Mutating a nanobody against an asterid NB-ARC domain-containing protein

Target, an NB-ARC domain-containing protein from asterids (possibly a single domain): MESFSQQILIAPNLKTFYLCNCEKLKSLPDRMHCLTSLQSLDIYNCPGIGSFPEGGLPCSLNRLGIGNCAKLVAHRREWGLQRLPSLTHFIISGENEEDVLESFPEEGLLPSTLITLWIEDLPNLKSLNNRGLQLLCSLQNMGIGRCPQLQSLPEEGLPTSLVVLEILECPLLKPRCLREEGQDWHKIARIPLLHTDSELSFDRLTLGPTQSYSLFLHYAFQ

Starting nanobody, numbered sequentially rather than by an antibody scheme: QVQLVESGGGSVQAGGSLRLSCAASGKDANISTVGWFRQAPGKEREGVAALYIVFMMEYYADSVKGRFTVSLDNAKNTVYLQMNSLKPEDTALYYCAARLFDTRDKPEDEEYDYWGQGTQVTVSA

This is the structural model for those sequences.
């Protein structure tokens, strides 16, 4: 599938939109802001998509997931996510070695409404941007998985609003976060619900769609 | 203390479907993850799927991705594994397991803190 028909945009009750493995697709549907019931958008392995549509994403959107979309991630300054009044969940992942994302999130990239941030499989990610995270004053849940080059937590630590922190399979970060011994332990010791990995069990598991949007569109684009 | 009880196993023809349930009791514990594992005769136990509850993140083994789906019903304290397009290679004893968030006094490095007793799935050719 290389493009959408405009008739997809007249489904006003659509709550979830999931694109997976749409390698020929070059653009998202026009006028996505008109999908007033849309709560979740996940775009996975769609390398031809370089931008969100003119007019932006719908204001109803609660969750945005982006995985293996190097072109879209490269143009992230133009995402405009700070304009989304209801966005609470953001997921970013990548497995492509051509991905050069070394620091994330830039200041002002993610909206202050964000409650949950998940960062996974970013092979070149070396640092978490201190200023970008400081602005996430509502952030309660943060997860970092399979970021092999991530060396340390930000100098000023993590947002004080955090309640949940998961750190999974981050070999350079793990020794710094060891309970009472790691150089970064003081940055996470106050977080009530903390999980740092043992090095097991998810080696063979990869991120899939959430059950709330494993809908008809999932298989239509494979 | 958390107890996990699996149900829904059985015998089915190839191409068929089954839904496994993992019911948790005593769920005042801070569960971070529920995992599904399987062990075929003569093989090592392997991970099948995992659900990170707070993050609503679903993970799958490549061999089952697209065929299996994990989900949560908070009202029933139950995690499901929907298994579609079953193959004889899916024949195994299936376990659910729960991982808690780390606490200061956890004595051993075990990935999952609680395990169910397992439910048998048999897929005939």
């Amino acid at each position: 599938m290389e493009s959408f028909s405009q008739q997809i945009l007249i489904a006003p009750n659509l709550k979830t939109f999931y694109l997976c493995n749409c390698e020929k697709l070059k653009s998202l549907p026009d006028r996505m802001h008109c999908l007033t019931s849309l709560q979740s958008l996940d775009i996975y392995n769609c390398p031809g998509i370089g931008s969100f549509p003119e007019g932006g994403l719908p204001c109803s959107l609660n969750r945005l997931g982006i995985g293996n979309c190097a072109k879209l991630v490269a143009h992230r300054r133009e995402w405009g996510l700070q304009r989304l009044p209801s966005l609470t969940h953001f997921i970013i992942s990548g497995e492509n070695e051509e991905d050069v994302l070394e620091s994330f999130p830039e200041e002002g990239l993610l909206p202050s409404t964000l409650i949950t941030l998940w960062i996974e499989d970013l092979p070149n990610l070396k640092s978490l941007n201190n200023r970008g995270l400081q602005l996430l004053c509502s952030l309660q849940n943060m997860g970092i998985g399979r970021c092999p080059q991530l060396q340390s937590l930000p100098e000023e630590g993590l947002p004080t609003s955090l309640v949940v922190l998961e750190i999974l399979e981050c070999p350079l970060l793990k020794p710094r976060c060891l309970r009472e011994e790691g150089q970064d332990w003081h940055k996470i010791a106050r977080i009530p619900l903390l999980h740092t990995d043992s090095e097991l069990s998810f080696d063979r598991l990869t991120l899939g769609p959430t059950q709330s949007y494993s809908l008809f569109l999932h298989y239509a684009f494979q | 203390q958390v107890q996990l009880v699996e149900s829904g196993g059985g015998s089915v023809q190839a191409g068929g479907s089954l839904r496994l349930s993992c019911a948790a009791s005593g769920k005042d514990a801070n569960i971070s993850t529920v995992g599904w594992f399987r062990q075929a005769p003569g093989k090592e136990r392997e991970g099948v799927a995992a659900l990170y509850i707070v993050f609503m993140m679903e993970y799958y083994a490549d061999s089952v991705k697209g065929r299996f789906t994990v989900s949560l019903d908070n009202a029933k304290n139950t995690v499901y594994l929907q298994m579609n397009s079953l193959k004889p290679e899916d024949t195994a004893l299936y376990y659910c397991a729960a991982r808690l968030f780390d606490t200061r006094d956890k004595p051993e490095d075990e990935e999952y803190d609680y395990w169910g007793q397992g439910t048998q799935v048999t897929v005939s050719a």

All structures and effects on binding described here come from computation, not experiment.

Round 1. The starting nanobody is the first template, and it receives phenylalanine 55 to tyrosine, tyrosine 59 to glutamine and threonine 103 to tryptophan. In CDR2, Phe55 lies against target strand residues including Trp118, Asn141 and Glu166, while Tyr59 hydrogen-bonds to target Trp118 and Glu120. Thr103 in CDR3 grazes target Arg179. Predicted affinity decreases sharply. The variant cannot be placed reliably on the target, leaving the cause unresolved.

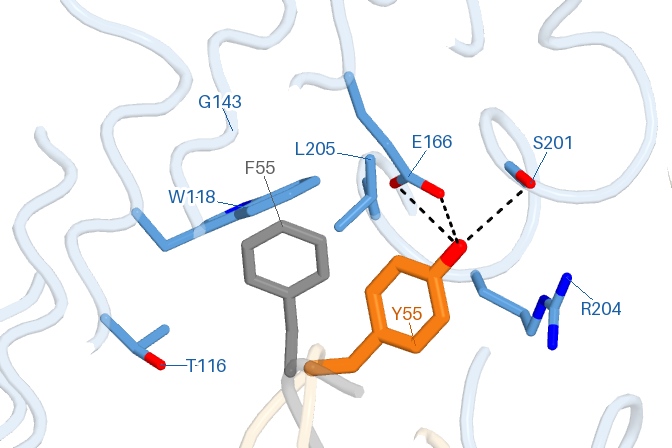
Phenylalanine 55 to tyrosine near target Trp118 and Glu166, with the old side chain gray, the new one orange and target residues blue. Here and below, any dashes link polar atoms that lie close in one sampled model; some don't hold up in repeat predictions, and the text doesn't count them.

Round 2. Tyrosine 59 to valine replaces a ring that, besides its hydrogen bonds, rests along the target loop from Leu205 to Leu207. Predicted binding is essentially unchanged, and the template stays. Val59 loses the hydrogen bonds but still touches target Leu205 and Thr206, suggesting that nonpolar contact with this loop can suffice.

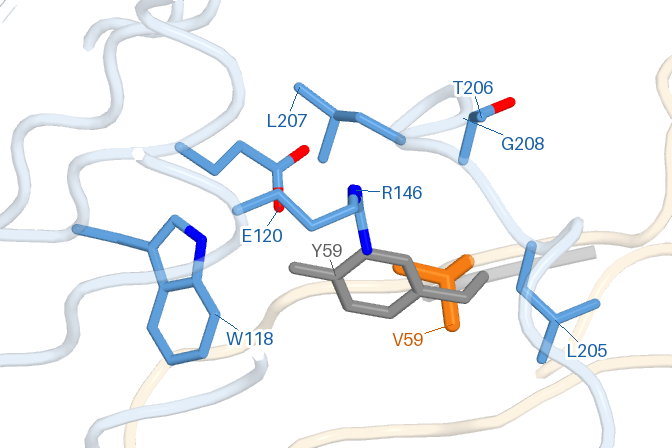
Tyrosine 59 to valine, with target Trp118, Glu120, Leu205 and Thr206.

Round 3. The mutations are serine 32 to valine, tyrosine 59 to tryptophan and phenylalanine 101 to proline. Ser32 in CDR1 brushes target Glu166, Tyr59 bridges the target's strands and loop, and Phe101 in CDR3 covers target Val164, Glu166 and Leu193. The variant is predicted to bind far more weakly and is dropped. No dependable pose emerges to show which mutation matters.

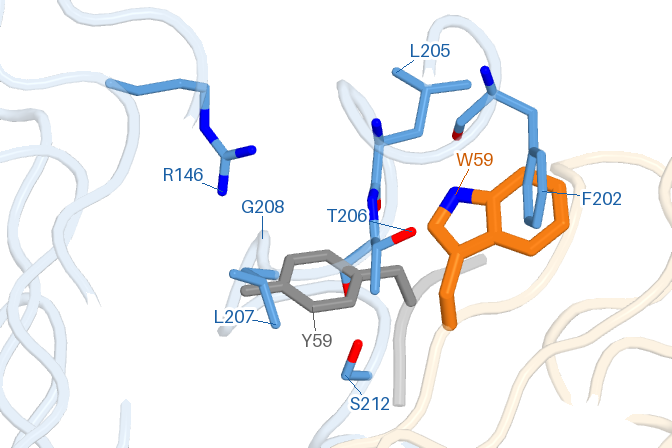
Tyrosine 59 to tryptophan, with target Phe202, Leu205 and Leu207.

Round 4. Tyrosine 52 to leucine is paired with methionine 56 to glutamate, both in CDR2. Tyr52 contacts target Trp118, Glu166 and Leu168, and Met56 makes a backbone hydrogen bond to target Arg63. The pair is predicted to improve binding and becomes the template. Leu52 keeps only the Trp118 contact, Glu56 hardly reaches Arg63, and nanobody Ser32 gains a hydrogen bond to target His195. Leucine may suit the largely nonpolar site, or glutamate the nearby positive charge; this round cannot separate them.

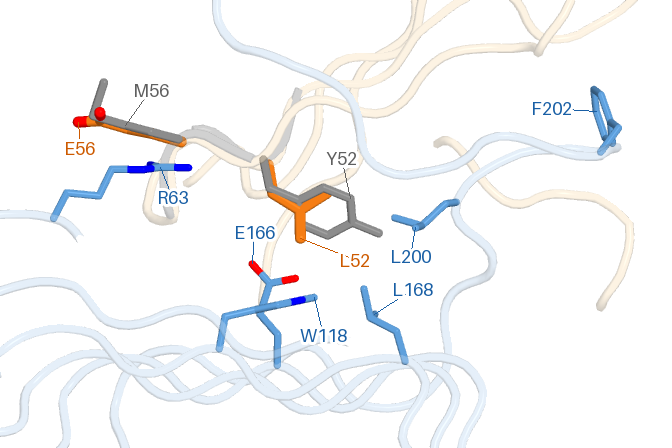
Tyrosine 52 to leucine and methionine 56 to glutamate, with target Arg63, Trp118 and Leu168.

Round 5. Methionine 57 to phenylalanine comes with aspartate 105 to tyrosine. Met57 in CDR2 nestles against target Ile91, Trp118 and Leu207, while Asp105 in CDR3 skims target Asp197. Predicted affinity decreases steeply, so neither is kept. Tyr105 rests on Asp197, but Phe57 loses Ile91, and framework residues Tyr60 and Lys65 lose contacts with target Gly208 and Leu207. A rigid ring may fit where methionine sat only by displacing that loop, though Tyr105 could also contribute.

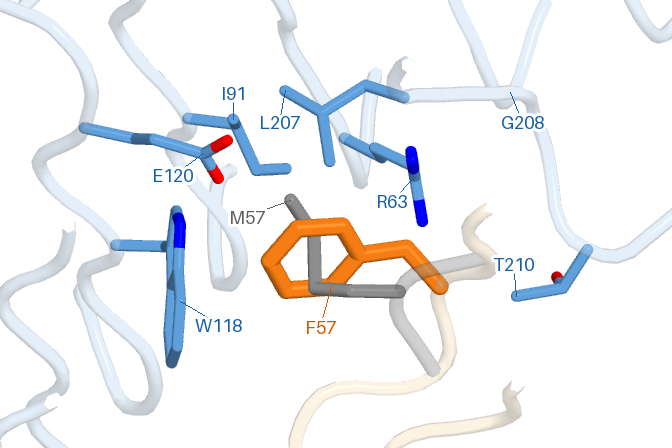
Methionine 57 to phenylalanine, with target Ile91, Trp118 and Leu207.

Round 6. Aspartate 109 to proline alters a CDR3 residue with no persistent target contact. The nanobody is predicted to bind about as before, and the template stands. Pro109 also stays clear of the target, and the contacts lost around target Ser198, Glu199 and Ser201 appear to matter little.

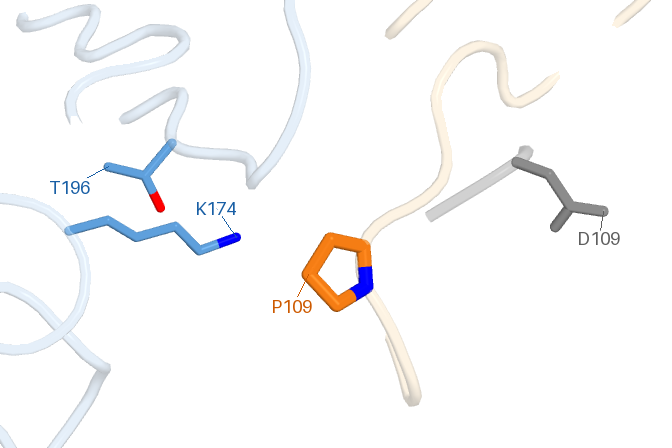
Aspartate 109 to proline near target Lys174 and Thr196, with the old nanobody laid onto the new pose.

Round 7. Glutamate 56 to aspartate, phenylalanine 101 to leucine and glutamate 111 to aspartate are made together. Glu56 lightly touches target Arg63, Phe101 spans target Val164, Glu166 and Leu193 through His195, and Glu111 in CDR3 lies by target Glu199 and Ser201. The set is predicted to impair binding and is discarded. Asp56 makes a backbone hydrogen bond to Arg63, and Asp111 bonds to the backbone of target Leu200, but Leu101 no longer reaches Leu194 or His195. That reduced coverage is a plausible, unisolated cause.

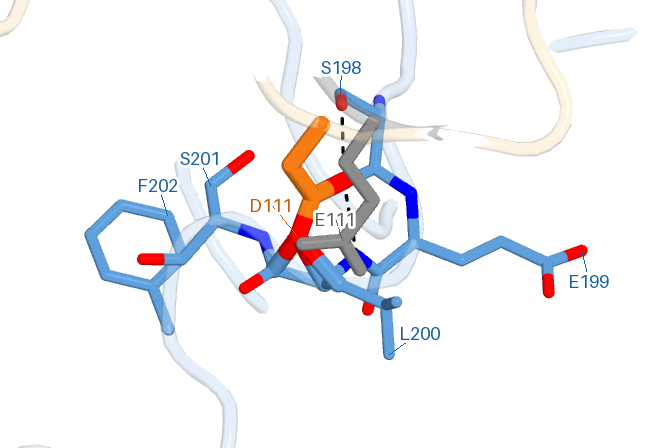
Glutamate 111 to aspartate, with target Glu199, Leu200 and Ser201.

Round 8. Serine 32 to tyrosine enlarges a residue that hydrogen-bonds to target His195. This variant is predicted to bind more weakly, and serine stays. Tyr32 trades that bond for one to target Glu166 and reaches target Val164, while nanobody Phe101 loses Glu166 and nanobody Asn30 loses target Leu193. The newcomer seems to gain its contacts at its neighbors' expense.

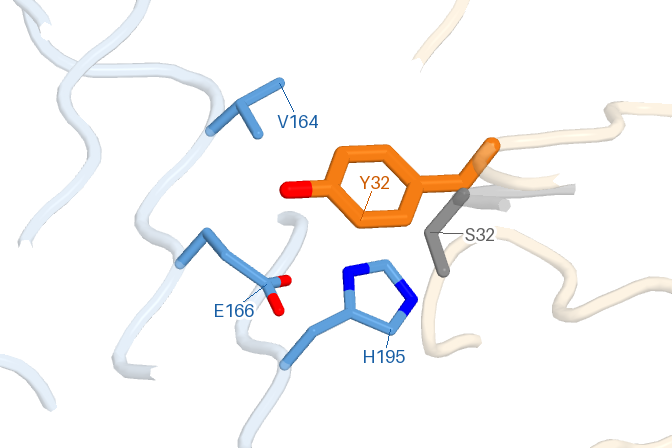
Serine 32 to tyrosine, with target Val164, Glu166 and His195.

Round 9. Leucine 52 to phenylalanine puts a ring where the template touches target Trp118. Predicted affinity holds about level, so leucine remains. Phe52 additionally reaches target Glu166, Leu168 and Leu200, but nanobody Ser32 loses its bond to target His195. Either nonpolar side chain appears acceptable here.

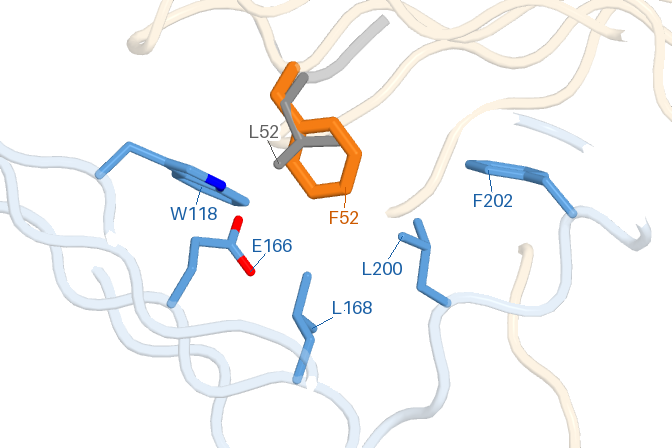
Leucine 52 to phenylalanine, with target Trp118, Glu166, Leu168 and Leu200.

Round 10. Phenylalanine 55 to methionine changes the residue covering target Thr116, Trp118, Asn141 through Gly143, Val164 and Glu166. The nanobody is predicted to bind more tightly, and Met55 enters the template. It retains Trp118, Asn141, Met142 and Glu166, while nanobody Asp102 gains a hydrogen bond to target Thr196. Since coverage shrinks, the benefit may come from a flexible chain settling onto the strands more easily than a ring.

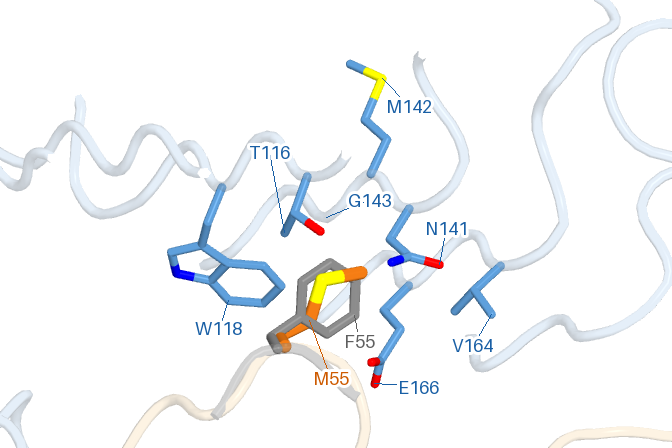
Phenylalanine 55 to methionine, with target Trp118, Asn141, Met142 and Glu166.

Round 11. This round combines glutamate 58 to aspartate, tyrosine 59 to isoleucine and phenylalanine 101 to tryptophan. Glu58 in CDR2 pairs backbone to backbone with target Gly208, Tyr59 bonds to target Trp118 and Glu120, and Phe101 covers the patch around target Leu193. The combination is predicted to impair binding severely and is set aside. Its position on the target is too uncertain for contacts to explain why.

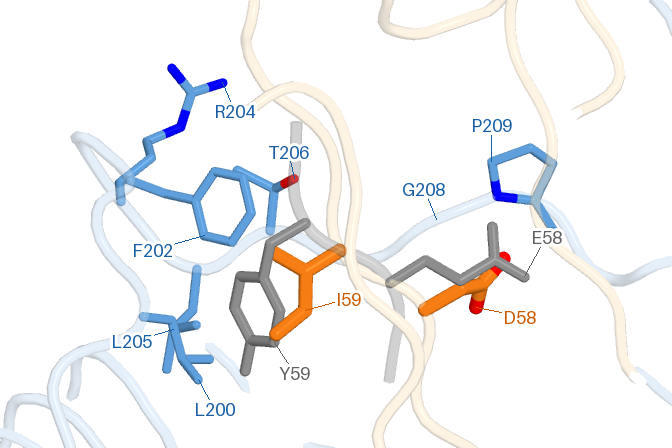
Tyrosine 59 to isoleucine and glutamate 58 to aspartate, with target Phe202, Leu205 and Gly208.

Round 12. Valine 54 to threonine joins tyrosine 59 to alanine and phenylalanine 101 to valine. Val54 in CDR2 touches target Asn141 and Val164, while Tyr59 and Phe101 lie against target Leu205 and Leu193, respectively. A large decrease in predicted affinity leaves the template in place. Each mutation removes nonpolar surface, a possible cause that cannot be checked without a trustworthy pose.

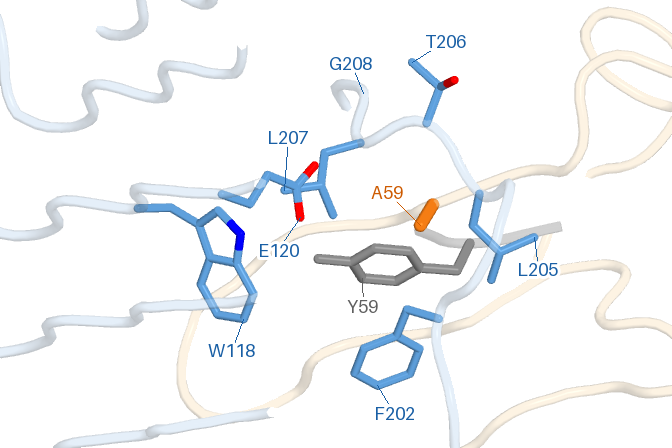
Tyrosine 59 to alanine, with target Trp118, Glu120 and Leu205.

Round 13. Leucine 52 to tyrosine restores the starting residue where leucine now touches target Trp118, Leu168 and Phe202. Predicted affinity decreases, and leucine is retained. Tyr52 keeps those contacts and adds target Glu166, while nanobody Ser32 stops resting on target His195. Because phenylalanine is tolerated in an earlier template, the hydroxyl may be the liability, finding no hydrogen-bond partner. This also suggests that Leu52 contributes in round 4.

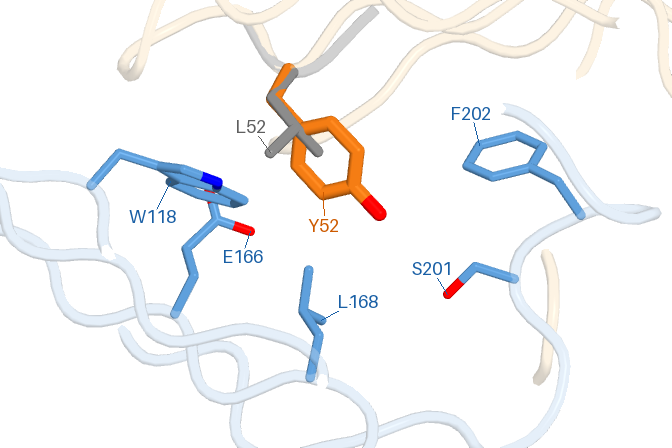
Leucine 52 to tyrosine, with target Trp118, Glu166, Leu168 and Phe202.

Round 14. Asparagine 30 to serine shortens a CDR1 residue leaning on target Leu193. No appreciable change in binding is predicted, and the template is unaltered. Ser30 only grazes Leu193, so this contact is probably minor.

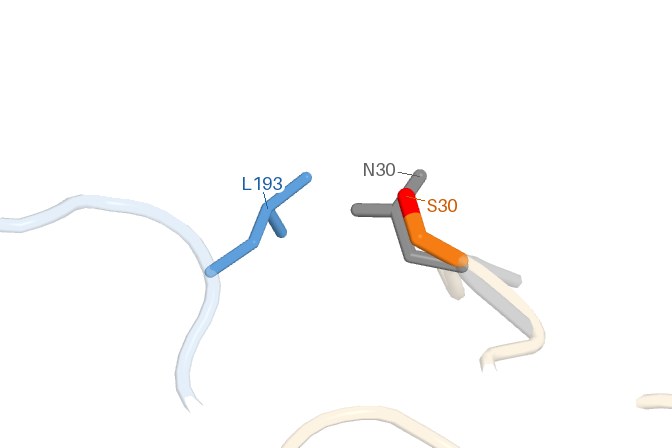
Asparagine 30 to serine, with target Leu193.

Round 15. The mutations are alanine 50 to leucine, glutamate 58 to isoleucine and arginine 99 to threonine. Ala50 in CDR2 touches target Phe202, Glu58 pairs with the backbone of target Gly208, and Arg99 in CDR3 contacts target His195 and Thr196. Predicted affinity increases, and all three join the template. Leu50 reaches target Leu200, Phe202 and Leu205, and Ile58 keeps the backbone bond while touching target Thr210. Thr99 stays on His195 and hydrogen-bonds to target Ser198, and nanobody Asp102 gains a salt bridge to target Arg179. Fuller nonpolar packing against the loop may help, but no mutation can be credited alone.

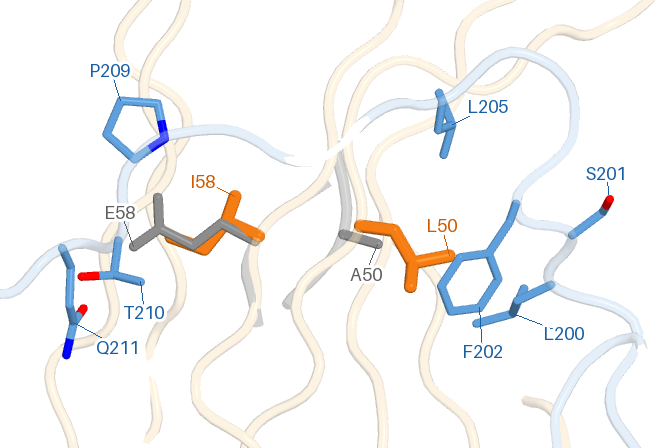
Glutamate 58 to isoleucine and alanine 50 to leucine, with target Leu200, Phe202, Leu205 and Thr210.

Round 16. Serine 32 to asparagine lengthens the side chain bonded to target His195. The variant is predicted to bind much more weakly and is not kept. Asn32 bonds to both His195 and target Glu166, yet nanobody Asn30, Thr99 and Phe101 lose contact with target Leu193, His195 and Leu194, respectively. As with tyrosine, crowding is plausible, though the contacts do not explain why the smaller asparagine costs more.

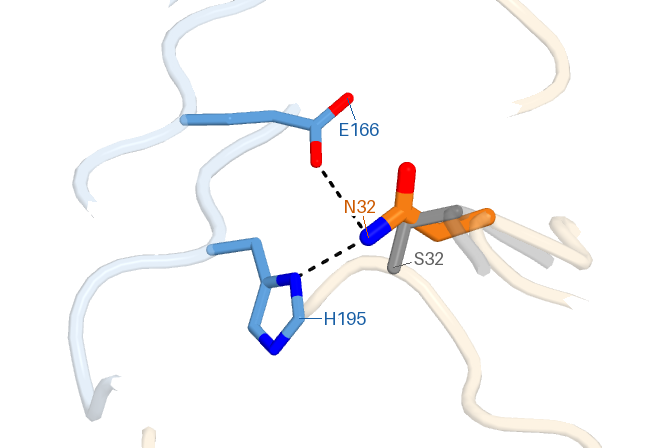
Serine 32 to asparagine, with target Glu166 and His195.

Round 17. Serine 32 to proline accompanies tyrosine 59 to tryptophan and aspartate 113 to tyrosine. Ser32 bonds to target His195, Tyr59 to target Trp118 and Glu120, and Asp113 in CDR3 to target Ser198 and the Glu199 backbone. Together they are predicted to impair binding greatly, and the template stays. With no credible pose, the loss cannot be traced to any one of them.

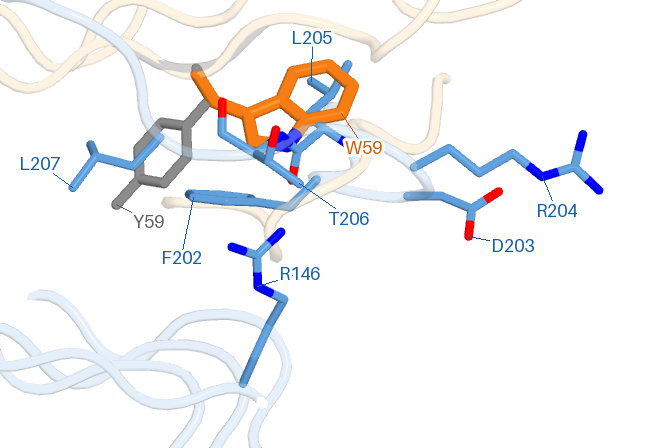
Tyrosine 59 to tryptophan near target Phe202 and Leu205, with the variant laid onto the earlier design's pose.

The best design is the template from round 15, carrying Leu50, Leu52, Met55, Glu56, Ile58 and Thr99. It has a confidently modelled interface and is predicted to bind far more tightly than the start.

Final nanobody: QVQLVESGGGSVQAGGSLRLSCAASGKDANISTVGWFRQAPGKEREGVALLLIVMEMIYYADSVKGRFTVSLDNAKNTVYLQMNSLKPEDTALYYCAATLFDTRDKPEDEEYDYWGQGTQVTVSA

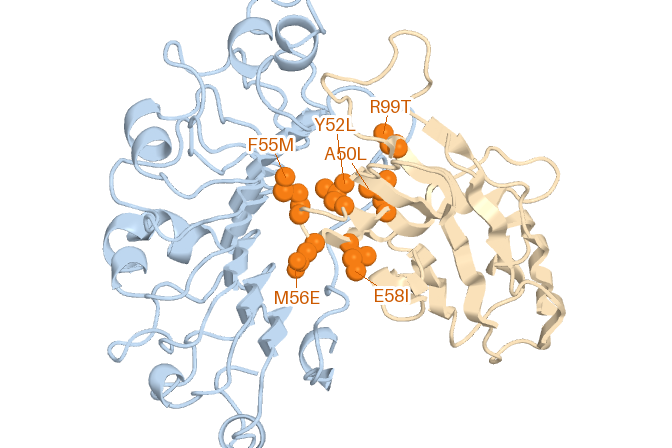
The final complex, with the target pale blue, the nanobody pale orange and side chains differing from the start as orange spheres.

Against this target, the predictions favor a largely nonpolar CDR2. On the strands around target Trp118, they prefer leucine or phenylalanine to tyrosine at nanobody position 52, and methionine to phenylalanine at 55, with Met57 retained. Along the target loop from Leu200 to Thr210, they favor Leu50 and Ile58, introduced together with Thr99, alongside backbone hydrogen bonds from nanobody residues 58 and 60. Position 59 accepts tyrosine or valine, although every multiple mutation involving it fares far worse.

Around target Leu193 to His195, the predictions favor keeping a small Ser32 and an aromatic Phe101, though the latter is never changed alone. Nanobody Asp102 adds a backbone bond to target Leu194 and a salt bridge to target Arg179, while positions 30 and 109 tolerate the changes tried. The models argue against enlarging position 32, and more generally against adding contacts that displace neighboring ones.